# An antibody Fv against a thioredoxin-like domain

The target is a thioredoxin-like fold domain-containing protein from Chloroflexota: MNSETTAATEAAAGVAAGDTPPPPITLDIFITQHCGNCAYAHEVAADIRQRYPQIRVRLIDLQCTTEPIPEAVFATPTYLLNGRVWSLGNPSPTQIQETLATLCLH

The starting binder is an antibody Fv: VH: QVQLVETGGGLVQPGGSLRLSCEASEITSSAYLDTWVRQAPGKGLEWVSLIGDEGYSGLSDSLKGRFTVSRDNSKNTMNLEMNSLRAGDTAVYYCARTTKRRGIIKDVWGQGTTVTVSS VL: AIQLTQSPSSLSASVGDRVTITCQATHDILKALNWYQQKPGKAPKLLIYDASKLQTGVPSRFSGSGFGTTFTFTISSLQPEDIATYFCHQSLDFPSIFGPGTKVEIK

Structure prediction before any mutation:
């Protein structure tokens, strides 16, 4: 079954959809090697991986990636949560807690 | 095609407050980034803040605690709340919108609004 | 944080002259270097983005080049309406910053 069906069965029956886990929450962090604020972005990524292991965190280096860069990435660091811009620049600890704790309650 | 108009500038005493507004003439369907940039008399251009089309925002570190940026989508405006103003905040304040689509960048600036902080 | 310098800080040239301005970045910014023109009393105007791409409606006498840390802006034949201050601007890292500017005057 595709992701659309998985989302519908996920809401209704966790046991019945035990072979179709919920889609992962993804956090894509776009960085460069020379960006001063990007050093802290590595620390944010590590903290989020530790506190929210259900989140798939990727650090995407603009100088190394072969992936298309989303047009919403105007500069670095930029944080995309589930493909949508969540933070331009590094998020505050409060923003991290309020957003990610809410998403991860389910 | 989009036009930006800043309002809310004026003369204010040190410690005072002002609210600047940047109104866009039309809705932008592509991804965009709005910024405040200021220019003190005879000086260069200084970044103040940014706000994206989905409500996230950033502010220059030196201005945190005194300035706040926000967006009102119902009025198609970006706002800059300025508190605890001091002489160093005297400048022309510009808003700008940057869009990127298929590798092409469009960049639109308002005419600027002047903030003068003097005793 | 990335710092930008420009040289020269000002210049005076005759109509028809070739004018060249250099921008240096302290860190590799790839091609994320833009050039703005600001005429007296007016808002800045984007001329060149991504080091070398002309913005729509910008005359072809304006050009840019560079990659990494060193970038060049050229006016092939200076015109009277080109009296302005020219700023480089990096857009790789937040915060995006402007160079200090180069004032261009006519002799």
């Amino acid at each position: 079954m595709n992701s659309e069906t998985t989302a519908a069965t996920e809401a209704a029956a966790g046991v019945a959809a035990g072979d179709t886990p919920p889609p992962p929450i993804t956090l894509d962090i776009f960085i460069t090697q020379h960006c001063g604020n990007c050093a802290y972005a590595h620390e944010v990524a590590a903290d989020i991986r530790q506190r929210y292991p259900q989140i798939r965190v990727r650090l995407i280096d603009l100088q190394c990636t072969t992936e298309p860069i989303p047009e919403a990435v105007f500069a670095t660091p930029t944080y995309l949560l589930n493909g949508r811009v969540w933070s331009l620049g590094n998020p505050s600890p409060t923003q991290i807690q309020e957003t990610l704790a809410t998403l991860c309650l389910h | 095609q989009v036009q930006l108009v800043e309002t809310g500038g004026g003369l204010v005493q040190p410690g005072g407050s002002l609210r600047l507004s940047c109104e866009a003439s039309e809705i932008t369907s592509s991804a965009y980034l709005d910024t405040w940039v200021r220019q003190a008399p005879g000086k260069g251009l200084e970044w103040v803040s940014l706000i994206g089309d989905e409500g996230y925002s950033g502010l220059s570190d030196s201005l945190k605690g005194r300035f706040t940026v926000s967006r009102d989508n119902s009025k198609n405006t970006m706002n800059l709340e300025m508190n605890s103003l001091r002489a160093g905040d005297t400048a022309v304040y510009y808003c700008a919108r940057t869009t990127k689509r298929r590798g092409i960048i469009k960049d639109v600036w308002g005419q600027g609004t002047t903030v003068t902080v003097s005793s | 944080a990335i710092q930008l310098t420009q040289s020269p800080s000002s210049l005076s040239a005759s109509v028809g002259d070739r004018v060249t301005i250099t921008c240096q970045a302290t860190h590799d910014i790839l091609k994320a270097l833009n050039w703005y023109q600001q005429k007296p009393g007016k808002a800045p105007k984007l001329l060149i983005y991504d080091a070398s791409k002309l913005q729509t409606g910008v005359p072809s006498r304006f050009s840019g080049s560079g990659f990494g840390t060193t970038f060049t802006f050229t006016i092939s034949s200076l015109q009277p309406e080109d009296i302005a201050t020219y700023f480089c601007h990096q857009s790789l890292d937040f915060p995006s910053i402007f160079g200090p500017g180069t004032k261009v005057e006519i002799k």

H: and L: mark the binder's heavy and light chains, each numbered sequentially, and target residues have no prefix. The site is mostly loop, covering Thr32 to Asn37, Gln63 and Glu71 to Pro77, along with a strand from Arg84 to Leu88. The heavy chain faces Glu71, Phe74 and the strand, while the light chain lies over His34, Cys35 and Thr76.

Every structure and outcome here comes from computer prediction, with nothing measured in a lab. Each mutant is compared with the baseline, the best design so far.

## CDR-H3 and CDR-L3

True or false: swapping H:arginine 101 to phenylalanine costs the binder some of its binding. False; predicted binding is retained. The arginine only grazes Glu71, as does the ring replacing it, so there is little to lose in this pose. The baseline stays.

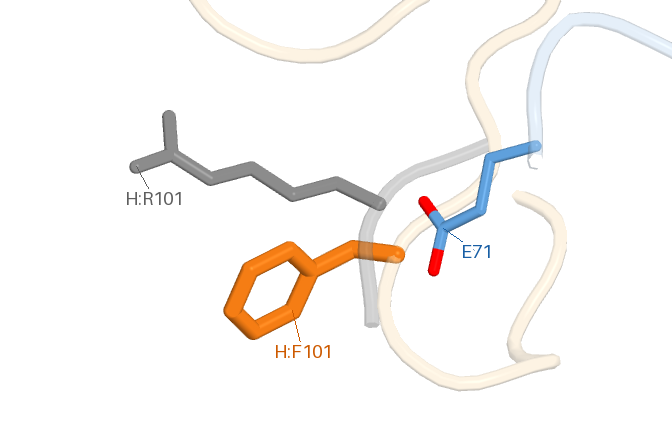
The swap of H:arginine 101 to phenylalanine near Glu71, with the old side chain gray, the new one orange and the target blue. Each close-up shows one of several predicted models, with close polar atoms joined by dashes; the discussion ignores those that don't recur across predictions.

Is the mutant with L:aspartate 93 to serine and L:phenylalanine 94 to glutamate a weaker or stronger partner? Weaker, the prediction says. In the baseline, L:Asp93 hydrogen-bonds to Thr32 and Thr76 and touches Cys35. L:Phe94 rests against Ala75, Leu88 and Gly89, and its backbone bonds to Asn37 and Thr76. The mutant has no reliable pose, and this pair alone cannot tell us which swap is responsible.

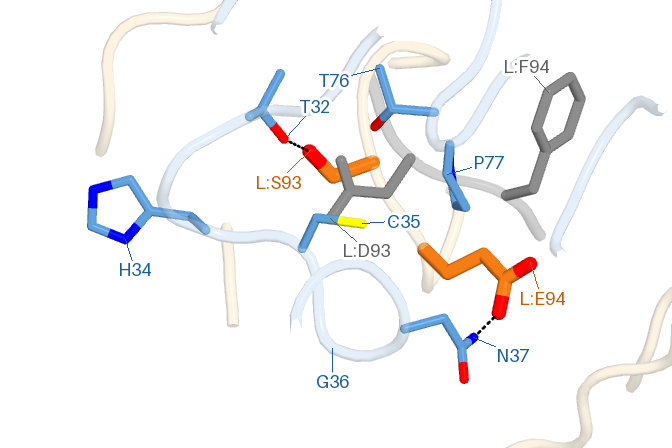
L:aspartate 93 to serine and L:phenylalanine 94 to glutamate, with Thr32, Cys35, Asn37 and Thr76.

With only L:phenylalanine 94 to glutamate, would the binder hold on more firmly? No, less firmly in the model, which again cannot place it with confidence. This swap is therefore enough to do harm. A carboxylate probably makes a poor substitute for a ring on the nonpolar patch around Ala75 and Leu88.

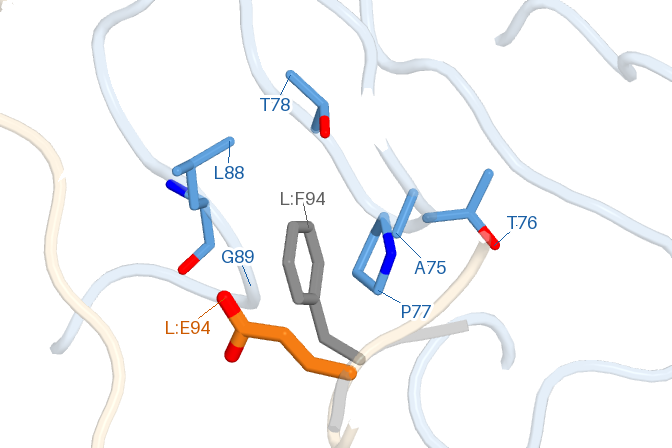
L:phenylalanine 94 to glutamate, laid onto the earlier pose, with Ala75, Thr76, Leu88 and Gly89.

## CDR-H1

Will the target be bound less tightly after H:tyrosine 32 to glycine? Yes, less tightly by prediction, and the pose becomes uncertain. The tyrosine hardly reaches Phe74, so direct contact explains little. Its ring may instead brace the loop, which glycine would leave more flexible.

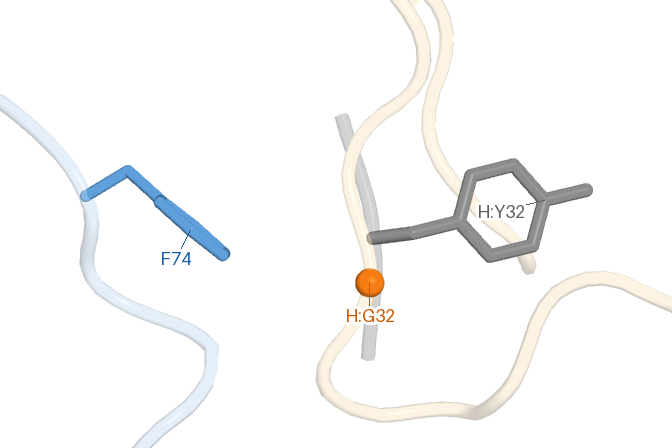
H:tyrosine 32 to glycine, beside Phe74.

True or false: H:serine 30 to glycine weakens binding. False; computed binding improves, and this mutant becomes the baseline.

Neither residue makes a lasting contact with the target, and the changes lie elsewhere. H:Arg101 forms a salt bridge with Glu71, L:Asp28 hydrogen-bonds to His34, and L:Phe94 reaches Phe74, while L:Asp93 loses its bond to Thr76. Glycine's backbone freedom may let the Fv settle differently.

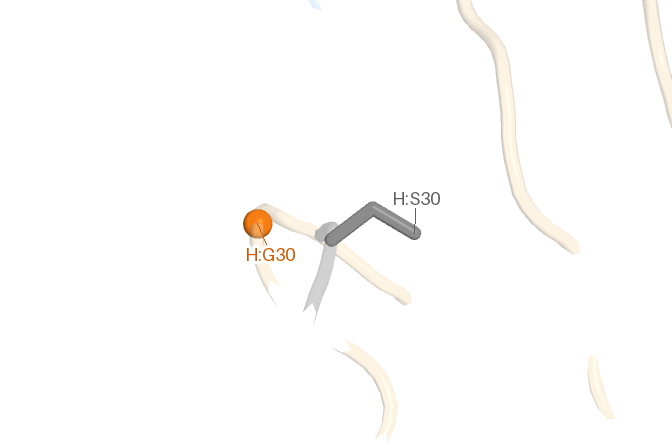
H:serine 30 to glycine, with no target residue near enough to draw.

## The heavy chain along Glu71, Phe74 and Leu88

Does H:arginine 101 to lysine make a weaker or stronger partner? Weaker, it appears from the model. Lysine keeps the positive charge and still touches Glu71, but the new salt bridge disappears. Arginine's longer reach and broad guanidinium group probably suit this carboxylate better, and arginine stays.

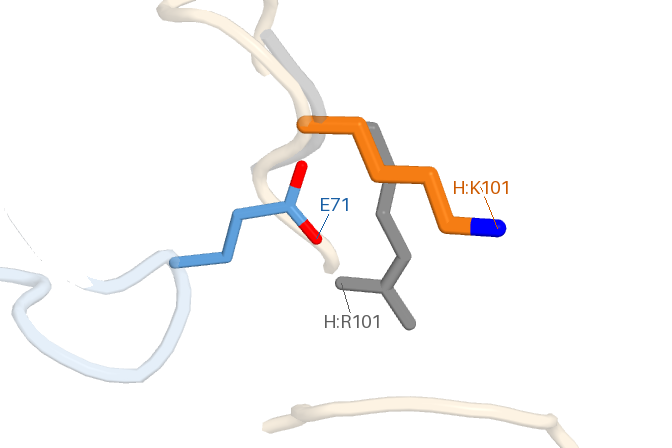
H:arginine 101 to lysine, facing Glu71.

Given H:tyrosine 56 to proline, would the binder grip more firmly? Yes, more firmly as modelled, so proline enters the baseline. Tyrosine lies against Trp86, Ser87 and Leu88, whereas proline meets Val85, Trp86 and Leu88. A compact nonpolar residue may fit this strand more comfortably than a large ring. The gain comes even though the backbone of H:Arg102 loses a hydrogen bond to Glu71.

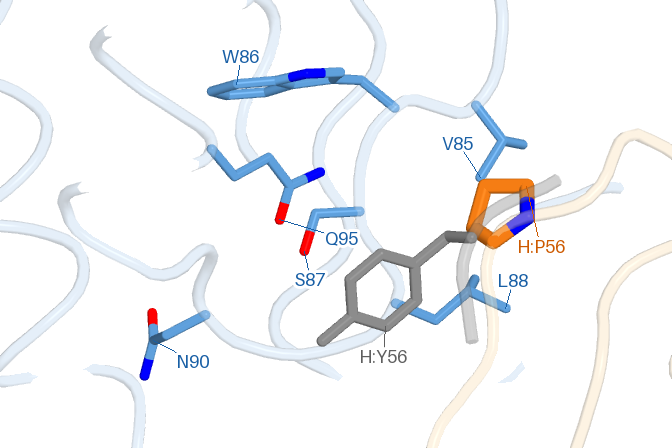
H:tyrosine 56 to proline, along the strand from Val85 to Leu88.

Will binding loosen after H:threonine 99 to asparagine? Yes, it is predicted to loosen. Both residues merely brush Phe74, but their neighbours change. H:Lys100 comes away from Phe74 and H:Arg101 loses its salt bridge, although H:Arg102 regains its backbone bond. The branched threonine may help hold CDR-H3 in shape, and it is kept.

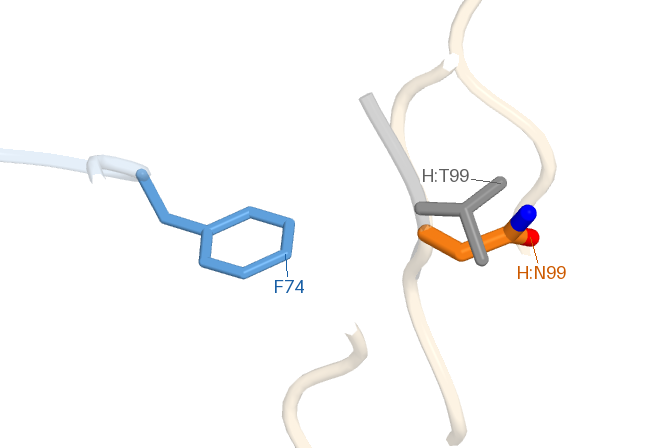
H:threonine 99 to asparagine, near Phe74.

## Around Phe74 and His34

True or false: H:leucine 33 to lysine together with L:leucine 30 to lysine costs binding. True; the predicted loss is large.

H:Lys33 still touches Phe74, and L:Lys30 keeps Gln63 but loses the leucine's contact with His34. L:Asp28 also loses its bond to His34, L:Phe94 leaves Phe74, and L:Asp93 trades a bond to Gly36 for one to Thr76. The H:Arg102 backbone bond returns. Charged groups may be costly where leucines covered the target's rings, but we cannot divide the blame between the swaps.

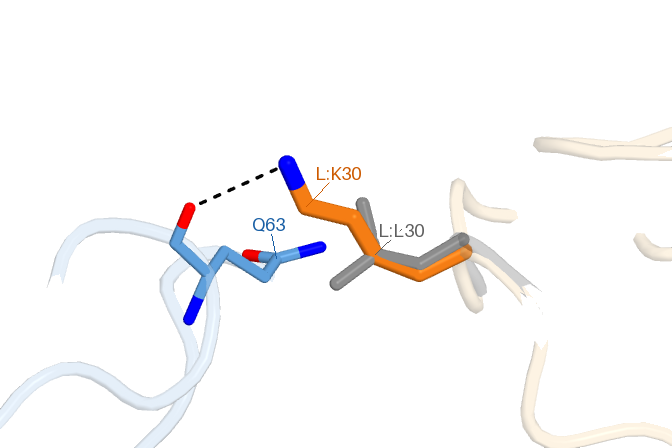
L:leucine 30 to lysine beside Gln63, with the old binder laid onto the new pose.

Is the L:leucine 92 to tyrosine mutant a weaker or stronger partner? Weaker, by prediction. Tyrosine retains the leucine's contacts with Thr32, His34 and Cys35 and its backbone bonds to Thr76. It even adds hydrogen bonds to Thr32 and to the backbone of His34 and Cys35.

However, L:Leu30 parts from His34 and L:Asp93 from Cys35, so the larger ring may crowd its neighbours. Extra hydrogen bonds do not guarantee a better interface, and leucine stays.

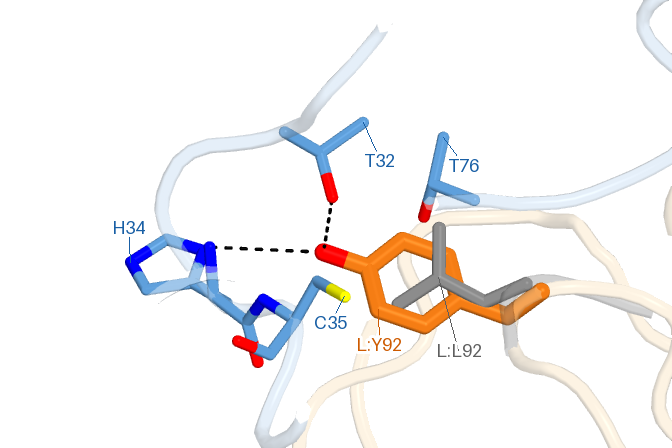
L:leucine 92 to tyrosine, among Thr32, His34, Cys35 and Thr76.

## CDR-H2, CDR-H3 and the start of CDR-L3

With H:proline 56 to alanine and L:serine 91 to aspartate, would the binder hold on more firmly? Yes, more firmly in the model, and both swaps join the baseline. Alanine keeps only the Leu88 contact, giving up Val85 and Trp86. L:Asp91, like the serine, scarcely touches Phe74 and Ala75. These contacts do not explain the gain, and neither swap can take the credit alone.

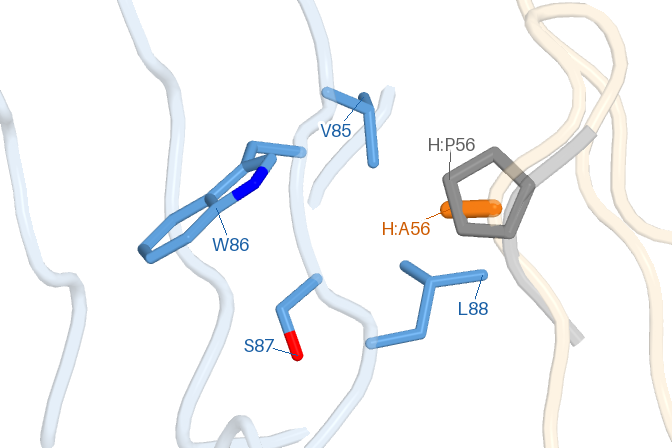
H:proline 56 to alanine, with Val85, Trp86, Ser87 and Leu88.

Will the target be bound less tightly after H:arginine 101 to tyrosine? Yes, far less tightly, according to the prediction. The salt bridge gives way to a glancing contact with Glu71, and a new contact between H:Ala31 and Phe74 does not compensate.

Phenylalanine was tolerated here earlier, but that baseline had no bridge to break. The cost of a swap seems to depend on what the old residue is doing in the current pose.

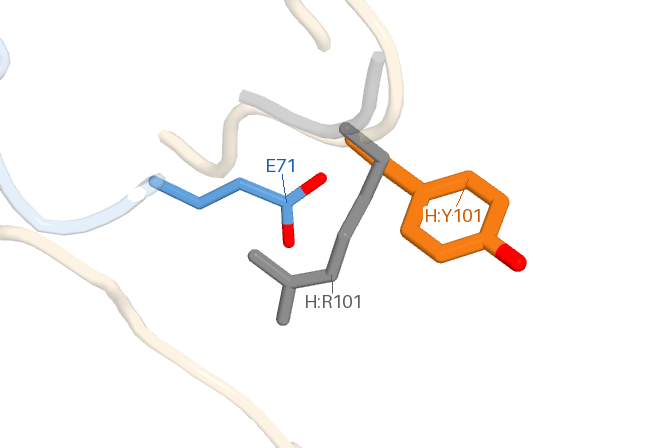
H:arginine 101 to tyrosine, facing Glu71.

True or false: H:arginine 102 to asparagine sacrifices some binding. False; modelled binding holds about level, and the baseline is unchanged. Both side chains are at the fringe of Glu71. Unlike its neighbour, this arginine makes no salt bridge, which may be why its charge is dispensable.

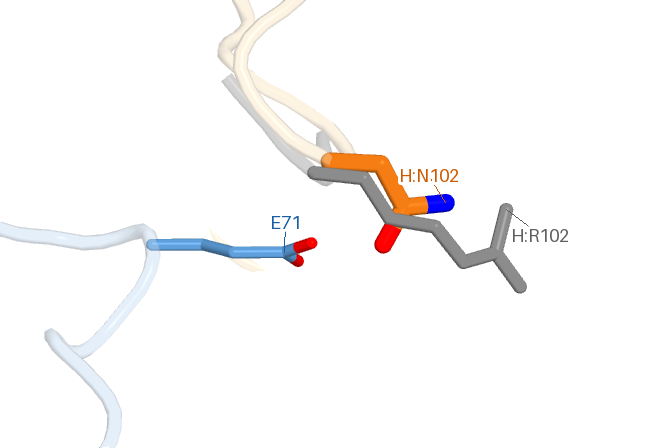
H:arginine 102 to asparagine, near Glu71.

Do H:arginine 101 to lysine and L:aspartate 91 to threonine together make a weaker or stronger partner? Weaker, the model suggests. Lysine again touches Glu71 without bridging to it, and threonine remains as marginal to Phe74 and Ala75 as aspartate. H:Lys100 gains a bond to the Val73 backbone, while H:Ala31 loses Glu71. The result agrees with the lone lysine swap, leaving threonine's effect unknown.

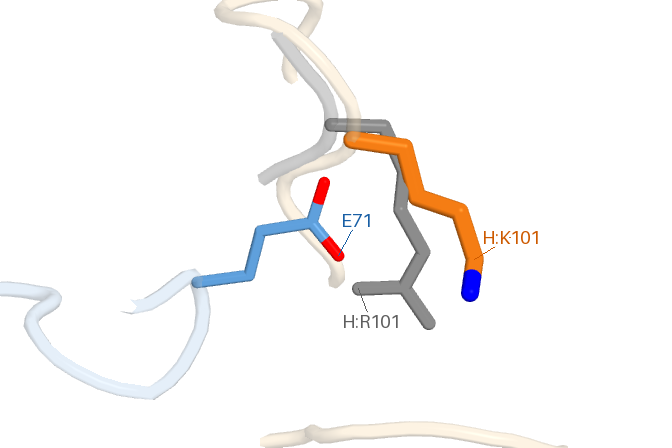
H:arginine 101 to lysine, with Glu71.

Would H:glutamate 54 to arginine with H:alanine 56 to glycine give a firmer hold? No, the predicted hold is much weaker. H:Glu54 lies against Arg84 and hydrogen-bonds to the Val85 backbone, whereas arginine simply rests on Val85. Glycine lacks the methyl group that met Leu88 and only skims the strand. Repulsion from Arg84 and lost nonpolar contact are both plausible causes, but the pair does not separate them.

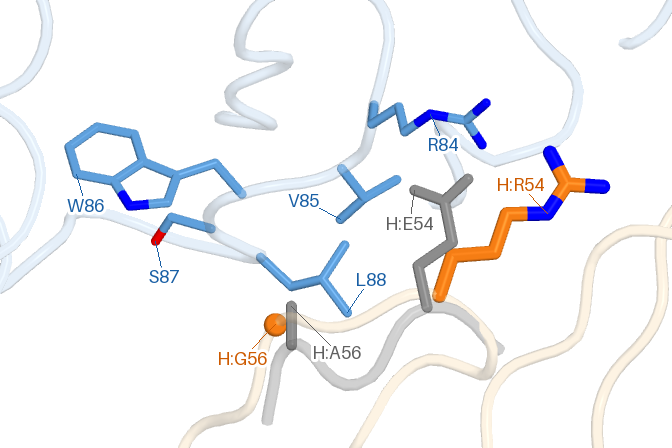
H:glutamate 54 to arginine and H:alanine 56 to glycine, along Arg84 to Leu88.

## Beside Ala72 and Cys35

Will the target be held less tightly after H:alanine 31 to proline? No, about equally tightly in the prediction. Both small nonpolar residues sit against Glu71 and Ala72, and the loop apparently accepts proline's rigidity. Alanine remains in the baseline.

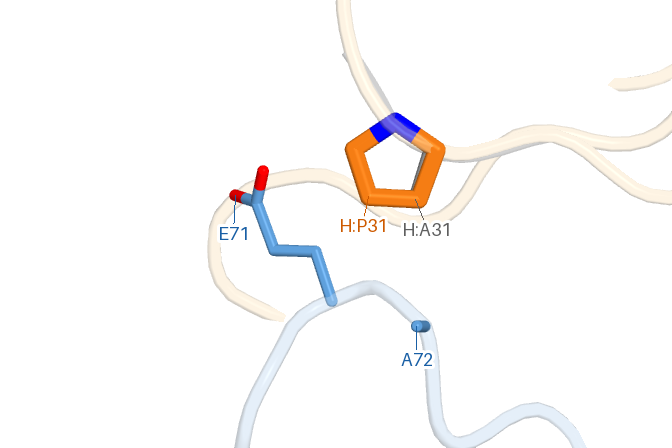
H:alanine 31 to proline, against Glu71 and Ala72.

True or false: L:aspartate 93 to serine, on its own, costs binding. False; computed binding is about the same, so the baseline stands. Serine keeps the Cys35 contact and drops the hydrogen bond to the Gly36 backbone, which seems to matter little. This fits L:Glu94 being the problem in the earlier pair, although the baseline has since changed.

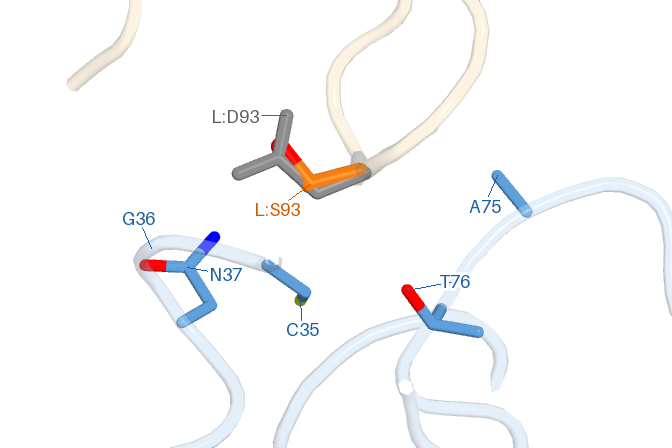
L:aspartate 93 to serine, with Cys35, Gly36, Asn37 and Thr76.

## The interface as a whole

The best design carries H:serine 30 to glycine, H:tyrosine 56 to alanine (by way of proline) and L:serine 91 to aspartate. It is predicted to bind far better than the start, with a confidently modelled interface.

Its sequence is: VH: QVQLVETGGGLVQPGGSLRLSCEASEITSGAYLDTWVRQAPGKGLEWVSLIGDEGASGLSDSLKGRFTVSRDNSKNTMNLEMNSLRAGDTAVYYCARTTKRRGIIKDVWGQGTTVTVSS VL: AIQLTQSPSSLSASVGDRVTITCQATHDILKALNWYQQKPGKAPKLLIYDASKLQTGVPSRFSGSGFGTTFTFTISSLQPEDIATYFCHQDLDFPSIFGPGTKVEIK

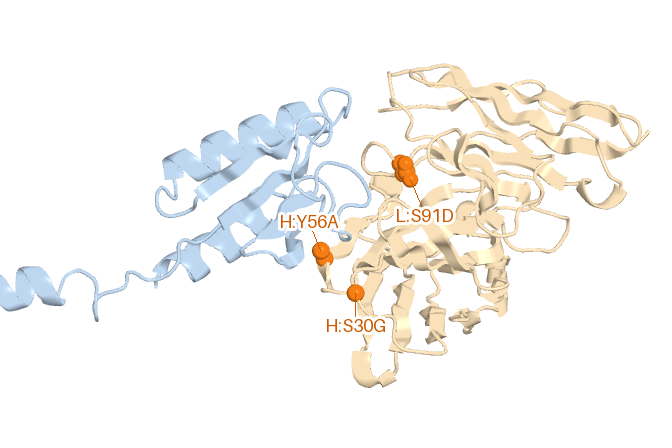
The final complex, with the target pale blue, the binder pale orange and the side chains that differ from the start as orange spheres.

So what does this target want? The predictions favor a CDR-L3 whose backbone bonds to Thr76, with leucine at L:92 against Thr32, His34 and Cys35, and phenylalanine at L:94 over Ala75 and Leu88. They favor arginine at H:101, positioned to bridge to Glu71, and a small nonpolar side chain at H:56 against Leu88.

The best model also keeps H:Glu54 beside Arg84, H:Leu33 on Phe74 and L:Leu30 on His34 and Gln63, though these were changed only in pairs. Away from close contact, the predictions prefer H:Gly30, H:Tyr32 and H:Thr99, probably for loop shape. H:31, H:102 and L:93 each tolerate the one alternative tried.

The predictions argue against glutamate at L:94, tyrosine at L:92, and replacing H:Arg101 once its bridge has formed, even with lysine. They also disfavor lysines at H:33 and L:30 together, and arginine at H:54 combined with glycine at H:56.